# An antibody Fv against a Thermotoga sigma-70 region 2 protein

The target is an RNA polymerase sigma-70 region 2 domain-containing protein from an unclassified Thermotoga.

Target sequence: MKSRTERNELFMKYIPLMRSTASRFWKKYKKKIMSYEDLYQTICYLFLYAYELWDPERGKFGPHLKNVLEYKLKAMMKGEKAPRSKEYPFSFLKPKYTLKEEVG

Starting Fv, numbered sequentially along each chain: VH: QVQLQQSGPELVRPGASVKISCKASGYTFTGYRMNWVKQRPGQGLEWIGWIRPDNGNTKYNEKFKGKATLTVDKSSSTAFMQLSSLTSEDSAVYFCATNSFDALYYWGQGTTVTVSS VL: DIVMTQAAFSNPVTLGTSASISCRSSKSLLKDGLFYALYWYLQRPGQSPQLLIYREFLRASGVPDRFSGSGSGTDFALRISRVEAEDVGVYYCGQALQLPFTFGTGTKLELK

Folding the sequences together gives this model.
């Protein structure tokens, strides 16, 4: 059974993976990204999403988190919104590189 | 380094209007909403509203509709708040603050507005 | 509007010991089914508010690990271990679940 205490402990454990992922995407996509801090905050949001979806009986959290980060960050680099978010602009991309968003 | 530099203190008469500014640097101005927050002694913090610098769209706290008008000048990376029909209730420190996501992460130094008769 | 409730003063603390500051919201702050949209700010004398904690438990950049957030639903706390003199000021909780954004009235941290 998942708990908030377990989630917070896993967050601390996987800070190095999240920082490494941020550094890698920053180096590759810096021209498109608003700031390193926005990228990292997006990765922290994706951590929360990954934990919510995680089924401990189907696999370990580490590989699951890594897969969610890779897949969702790549999708967001193409202009997709962060999962479940309705906020605008919920994108770490500079406005020039975002897909046109539905306003209404 | 992100910096929000606000205009200086204002001493104004009741019934007048005032326009205070918030000049942003160190980040992409059009990528973040600019918020305004009121602080009176003993009253804590009150959110006034935000403006999206990319398109000028605004959201206001109902308490401040008709009192505050938010605008931006993209060419100077500056946000403005105009307060109209000033009363003693409007005497406060006013902050601009950005949010890129869901937090007010960077704050200006504050602008004191004093309304006196 | 969501009402955020704080006591005006914390229990006084000795330097190097722990403090805890409470915040209650008038409704659950769960957002997107993922996190509580609860934020902690410190305003030191003569300064602007500074974000300490976002999304209930995450520390903002540059904030020491002696600051930690906890809570769920409507009841939240900020814990400060090893209190330092620079921690003196007024602590505000704030919510970003819905507009208008609202804040508690602030809790002043006092030293013995």

All structures here are computed, and every statement about binding comes from those modelled interfaces, not from measurement.

## CDR-H3 and the contacts around target Y45

In the variant with heavy S100E, heavy Y105L and light R55E, the predicted interaction with the target is greatly weakened. In the starting design, heavy S100 hydrogen-bonds to target D38, heavy Y105 to target E37, and light R55 rests against target Y45. The variant cannot be placed reliably. Putting a glutamate beside an acidic patch while removing a hydrogen-bond donor is a plausible cause.

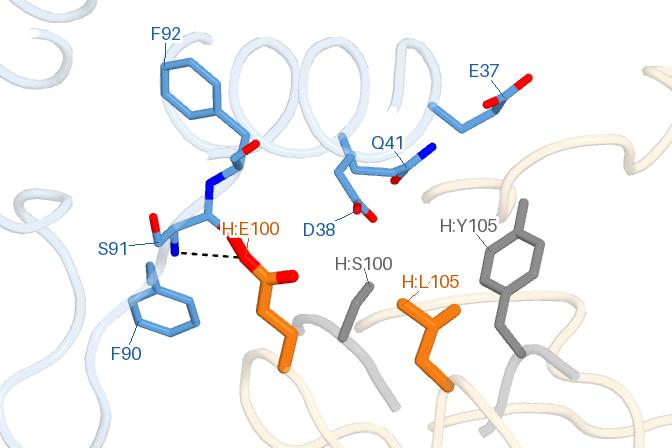
Heavy S100E and Y105L near target E37, D38 and Q41, with old side chains gray, new ones orange and target residues blue. In every panel, a dashed line is a polar contact in that particular model; a bond that most other predictions lack is treated as absent in the text.

With heavy Y32E and light L34Y, modelled binding appears sharply diminished. Heavy Y32 normally touches target M34 and hydrogen-bonds to D38, while light L34 sits among target Y45, L48, Y49, E52 and R84. No dependable pose emerges. The glutamate may repel D38, and the tyrosine may be a poor fit for the leucine's niche.

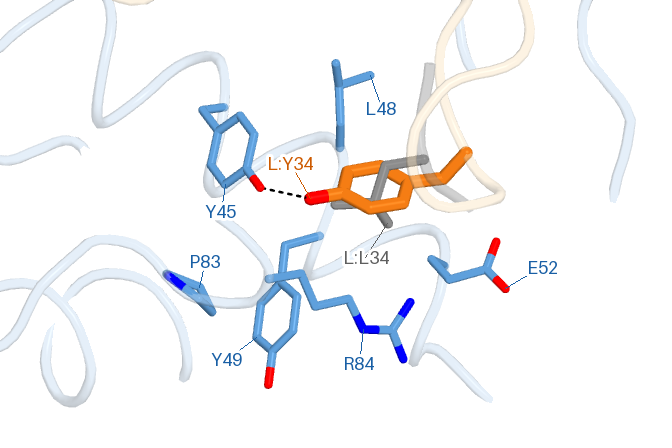
Light L34Y among target Y45, L48, Y49, E52 and R84.

For heavy G31P with light R55Y, the computation gives much weaker binding. The proline makes firmer contact with target M34 than the glycine does, and the tyrosine keeps the arginine's contact with target Y45 while adding L48. These gains do not explain the result, though proline could constrain CDR-H1 and light R55 may supply something a ring cannot.

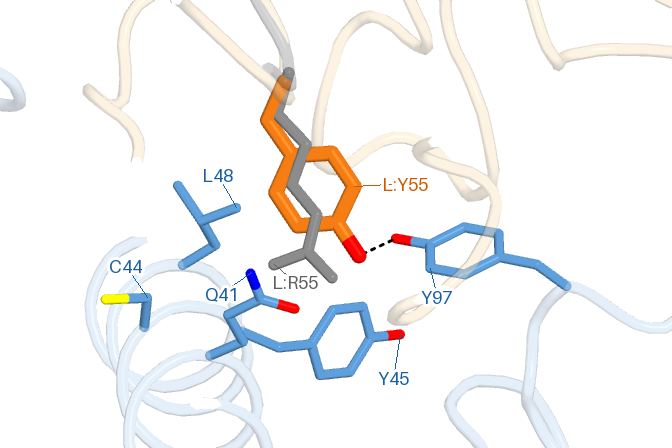
Light R55Y beside target Q41, Y45 and L48.

Predicted binding after heavy F101E, light D32S and light F57E is far worse than that of the running best, still the starting design. Heavy F101 lies against target Q41, T42 and F90, light D32 hydrogen-bonds to target Y45, and light F57 covers target R7, N8, F11 and L48. The new pose is uncertain, but trading interface rings for carboxylates is likely costly, since charges resist burial.

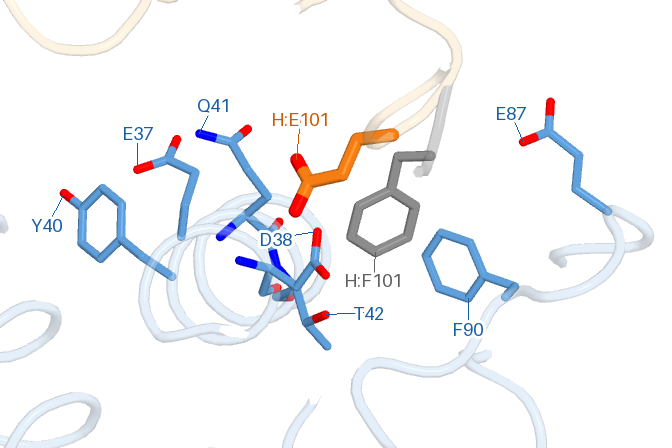
Heavy F101E near target D38, Q41, T42 and F90, with the variant laid onto the earlier design's pose.

The variant with heavy G31D, R52Y and D102S seems, in the prediction, to bind far less strongly than the running best. Heavy G31 only grazes target M34 and P95, and the other two make no consistent contact, yet the model finds no convincing arrangement for the variant. The contacts offer no explanation; loop shape or overall charge may be involved.

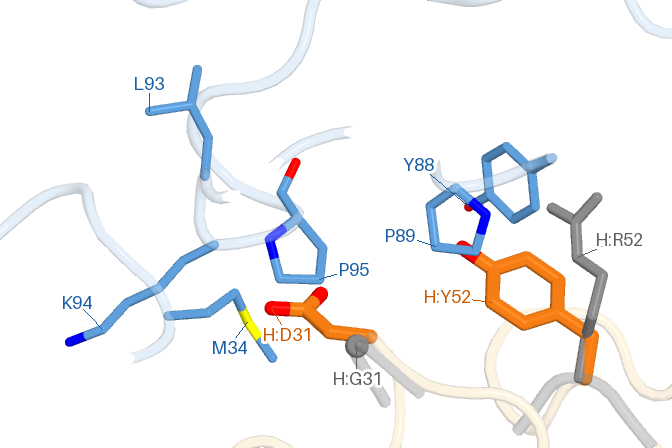
Heavy R52Y and G31D near target M34, Y88 and P95, with the variant laid onto the earlier design's pose.

Our calculations indicate that heavy R52E, heavy F101I and light R55G disfavor complex formation. The Fv shifts: the isoleucine meets target Y45 in place of Q41, T42 and F90, the glycine scarcely reaches Y45, and the glutamate brushes target S85 and K86. Heavy Y32 also loses its hydrogen bond to target D38, so the cost probably reflects a wider rearrangement.

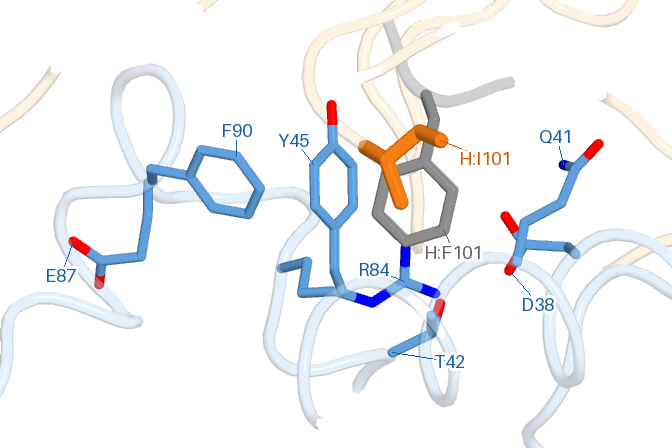
Heavy F101I near target Q41, T42, Y45 and F90.

## The surface around target D38 and Q41

In the variant pairing heavy F101I with light Y54F, the modelled interaction is weakened. Here the isoleucine keeps target T42 and F90 but exchanges Q41 for D38. Light F54 still meets target Q41 and adds C44. Neither new side chain can hydrogen-bond, which may suit this polar surface poorly, though the edits cannot be judged separately.

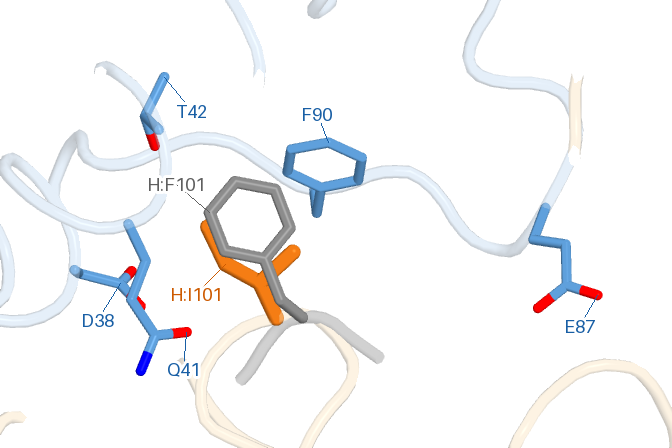
Heavy F101I beside target D38, Q41, T42 and F90.

In the presence of heavy S100T and light R55L, predicted binding appears greatly diminished. The threonine leans on target D38 and hydrogen-bonds to Q41, where the serine bonds to D38. The leucine loses the arginine's contact with target Y45, and light L34 lets go of target R84. Since the threonine stays engaged, the light-chain edit is the likelier culprit.

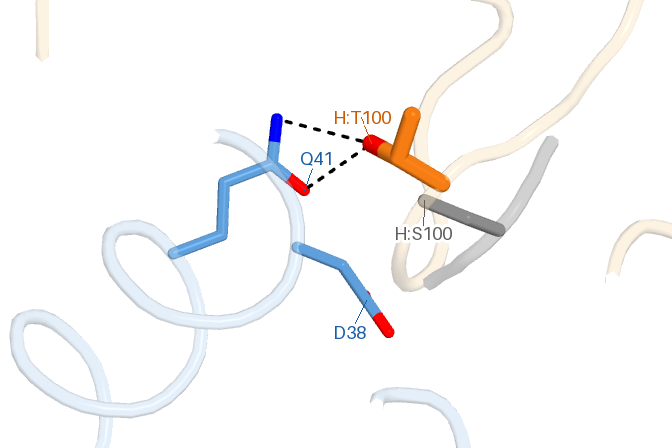
Heavy S100T beside target D38 and Q41.

Light L30D with light D32L is computed to give weaker binding. Position 30 has no lasting target contact either way. Light L32 rests against target Y45 and its backbone bonds to R84, but the aspartate's hydrogen bond to Y45 is gone. An acid probably suits a site between a tyrosine hydroxyl and an arginine better than leucine does.

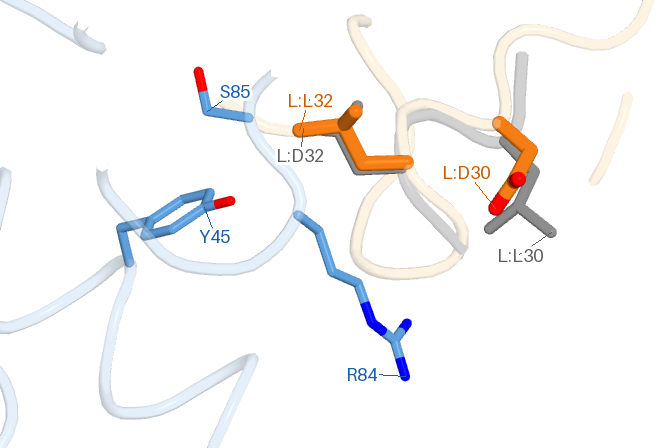
Light D32L and L30D near target Y45, R84 and S85.

After heavy S100Q, heavy F101H and light F57A, expected binding is far worse than that of the running best. The variant has no trustworthy pose, so only the old contacts guide us. Glutamine may be too long for the serine's place at target D38, histidine alters the ring against target T42 and F90, and alanine cannot cover target F11 and L48 as phenylalanine does.

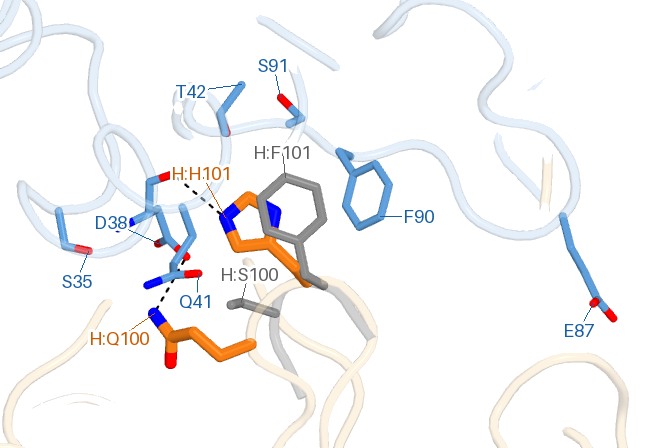
Heavy F101H and S100Q near target D38, Q41, T42 and F90.

The variant with heavy Y32W, heavy S100T and light F101Y is predicted to bind more strongly than the running best, and replaces it. The tryptophan keeps target M34 and the hydrogen bond to D38, and extends to S35. The threonine's hydroxyl turns to target Q41, while the backbone of heavy F101 takes up D38. Light 101 stays off the target throughout. A broader ring and rearranged hydrogen bonds probably help, and the contrast with the earlier S100T variant adds to the suspicion against light R55L.

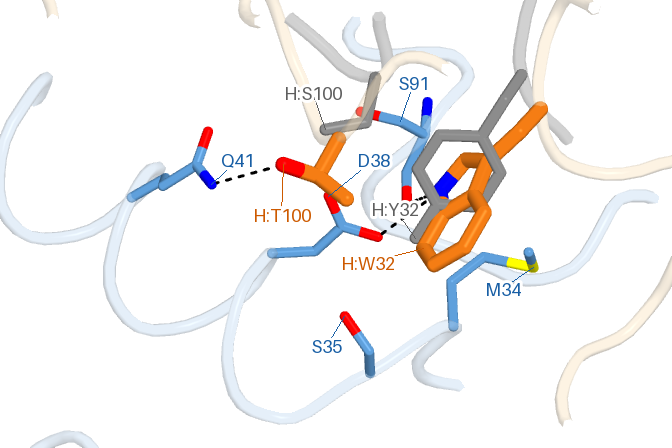
Heavy Y32W and S100T with target M34, S35, D38 and Q41.

By our calculations, heavy F101T with heavy A103V favors complex formation, and both edits join the running best. The phenylalanine lies against target Q41, T42 and Y45; the threonine instead meets D38 and F90 and hydrogen-bonds to Q41. Heavy 103 only skims Q41 before and after. Threonine is branched like the isoleucine tried earlier, so its hydroxyl may be what counts, although the valine and the altered background could contribute.

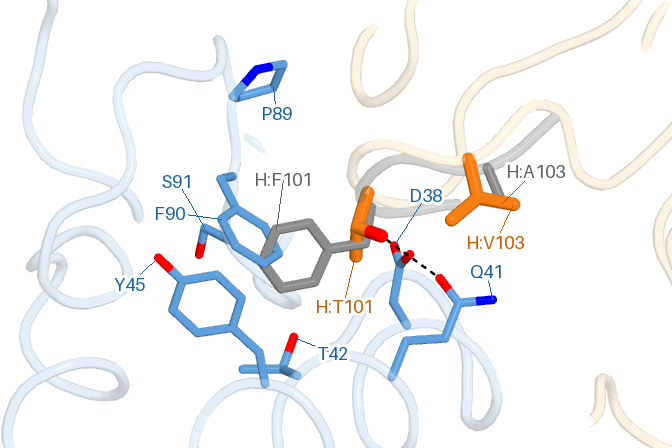
Heavy F101T and A103V near target D38, Q41, T42 and F90.

## The light chain at target R4, F11 and Q41

In the variant with light Y36F and F57Y, the computed interaction is weakened. Removing the hydroxyl at light 36 costs a hydrogen bond to target R4. Adding one at light 57 leaves that ring touching only target F11, without R7, N8 or L48. Light E56 also moves its salt bridge from target R7 to R4. This patch seems sensitive to where a hydroxyl sits.

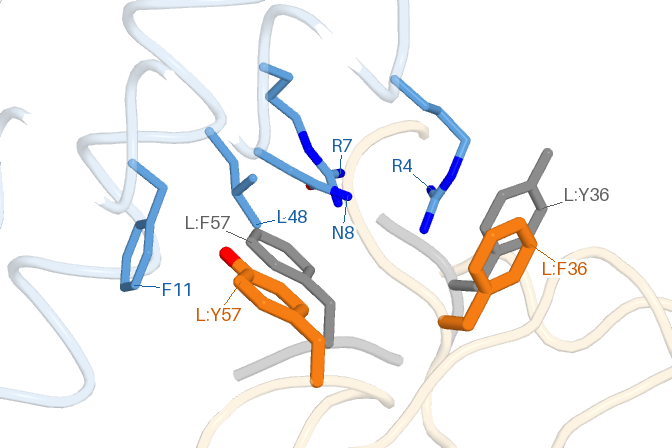
Light F57Y and Y36F with target R4, R7, N8, F11 and L48.

With light Y36Q, Y54M and R55S, predicted binding appears much diminished. The glutamine hardly reaches target R4, and the methionine keeps contact with target Q41. The serine loses both the arginine's packing against target Y45 and its hydrogen bond to the Q41 backbone. Light L34 also slips off target L48, suggesting that the light chain's hold loosens broadly.

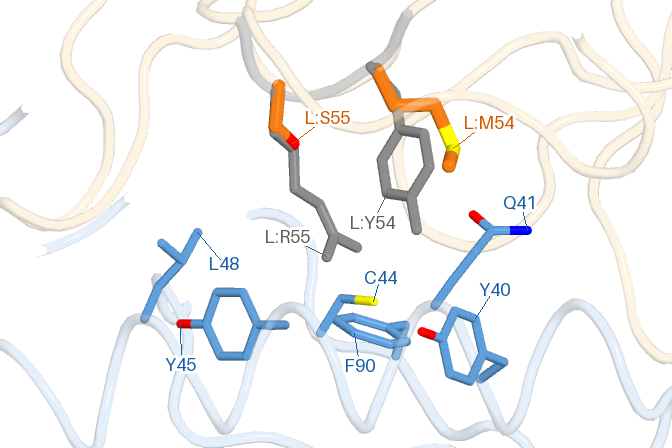
Light R55S and Y54M near target Q41, C44, Y45 and L48.

## CDR-H1, CDR-L1 and their surroundings

For heavy T28Y with heavy N55Q, the computation gives tighter binding, and this variant becomes the running best. The threonine touches only target M34, whereas the tyrosine also reaches K94 and P95. The glutamine just grazes target E101, where the asparagine has no regular contact. A ring spread over methionine, proline and the lysine's aliphatic stem is the likelier source of the gain.

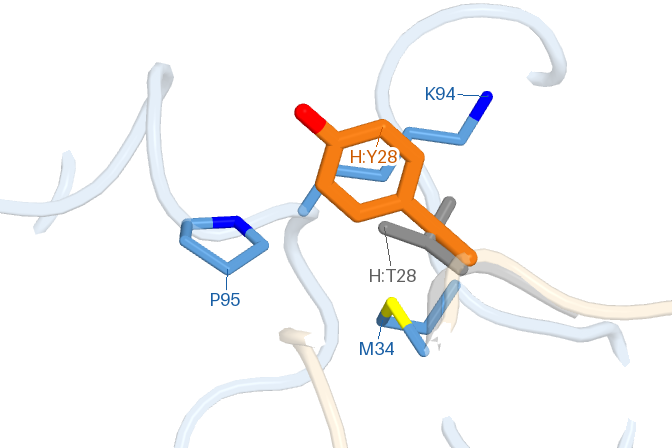
Heavy T28Y beside target M34, K94 and P95.

Modelled binding after light F35Y and Y54D is far worse than that of the running best. Light 35 keeps target Y45 and L48, while the aspartate replaces ring packing on target Q41 with a hydrogen bond. Elsewhere, heavy T101 loses target D38, heavy W50 loses target Y88, and heavy D102 comes close to the like-charged target E87. The new bond apparently cannot offset these disturbances.

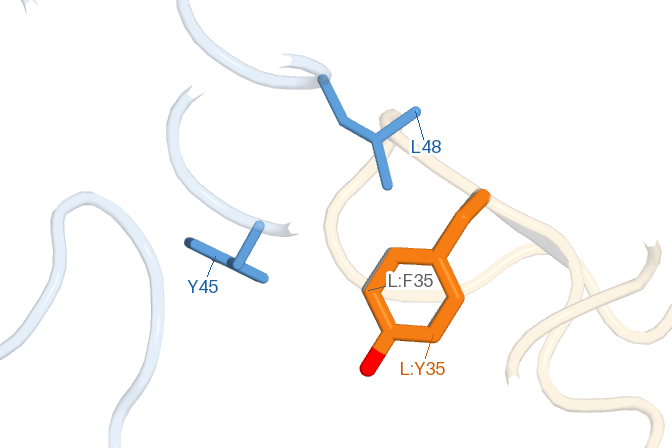
Light F35Y beside target Y45 and L48.

The variant with light Y36W and Q98Y seems, by prediction, to bind far less strongly than the running best. The tryptophan leaves target R4 for M1. The tyrosine loses the glutamine's faint contact with target E87, and neighboring light L99 releases target Y88. Both larger rings may fit poorly enough to displace existing contacts.

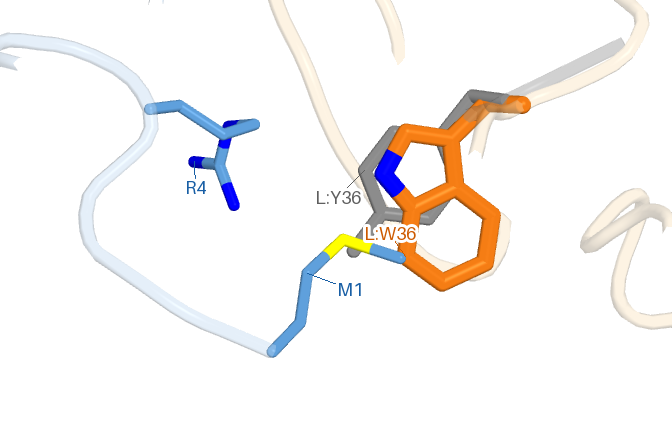
Light Y36W near target M1 and R4.

Our calculations indicate that heavy T100S with light L34I strongly disfavors complex formation. The serine hydrogen-bonds to both target D38 and Q41 but gives up the threonine's packing against D38. The isoleucine keeps target L48, Y49 and R84 and loses Y45 and E52. Heavy W32 and W50 also lose target S35 and Y88, respectively. Side-chain shape seems to matter more here than an extra hydrogen bond.

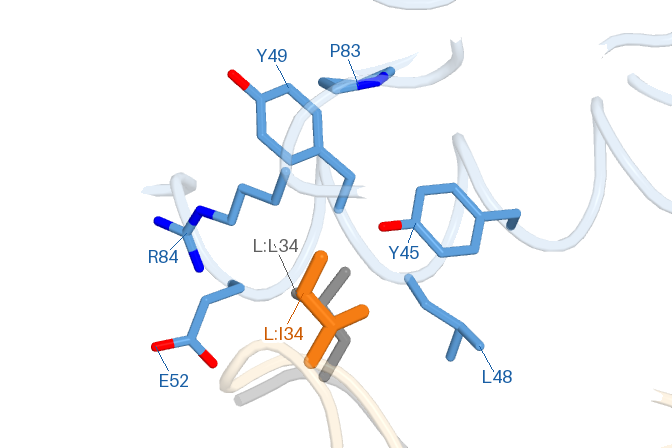
Light L34I among target Y45, L48, Y49, E52 and R84.

## What this target wants from a binder

The best design overall carries heavy T28Y, Y32W, N55Q, S100T, F101T and A103V, plus light F101Y. Its interface is modelled with confidence, and it is predicted to bind far better than the starting Fv.

Final sequence: VH: QVQLQQSGPELVRPGASVKISCKASGYYFTGWRMNWVKQRPGQGLEWIGWIRPDQGNTKYNEKFKGKATLTVDKSSSTAFMQLSSLTSEDSAVYFCATNTTDVLYYWGQGTTVTVSS VL: DIVMTQAAFSNPVTLGTSASISCRSSKSLLKDGLFYALYWYLQRPGQSPQLLIYREFLRASGVPDRFSGSGSGTDFALRISRVEAEDVGVYYCGQALQLPYTFGTGTKLELK

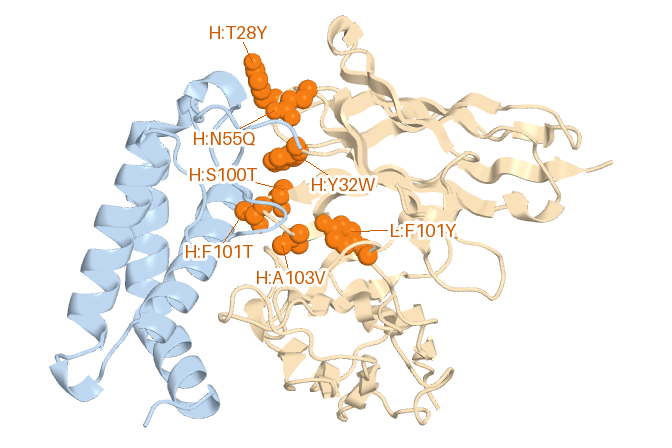
The whole final complex, with the target pale blue, the binder pale orange and side chains that differ from the start as orange spheres.

Every variant combines edits, so preferences at single positions remain inferences. On the heavy chain, the predictions favor large aromatics in CDR-H1: Y28 over target M34, K94 and P95, and W32 over M34, S35 and D38. In CDR-H3 they favor threonines at 100 and 101, which combine compact packing against target D38 with hydrogen bonds to Q41. Heavy Y105 and Y106 engage target E37, while heavy W50 and R52 meet target Y88 and E101.

On the light chain, they favor keeping the original contacts. Light L34 and F35 provide nonpolar packing around target Y45 and L48, with light D32 hydrogen-bonding to Y45. Light Y54 and the long, hydrogen-donating R55 hold target Q41, and every variant replacing either is predicted to bind less well. Light Y36 meets target R4, light E56 pairs with R4 and R7, and light F57 covers target F11 and L48.

The predictions argue against new acidic side chains near target E37, D38 and Q41, and against swapping interface rings for small or charged residues. They also discourage assuming that conservative edits are safe at light 34, 36 and 57, where even close relatives shed contacts.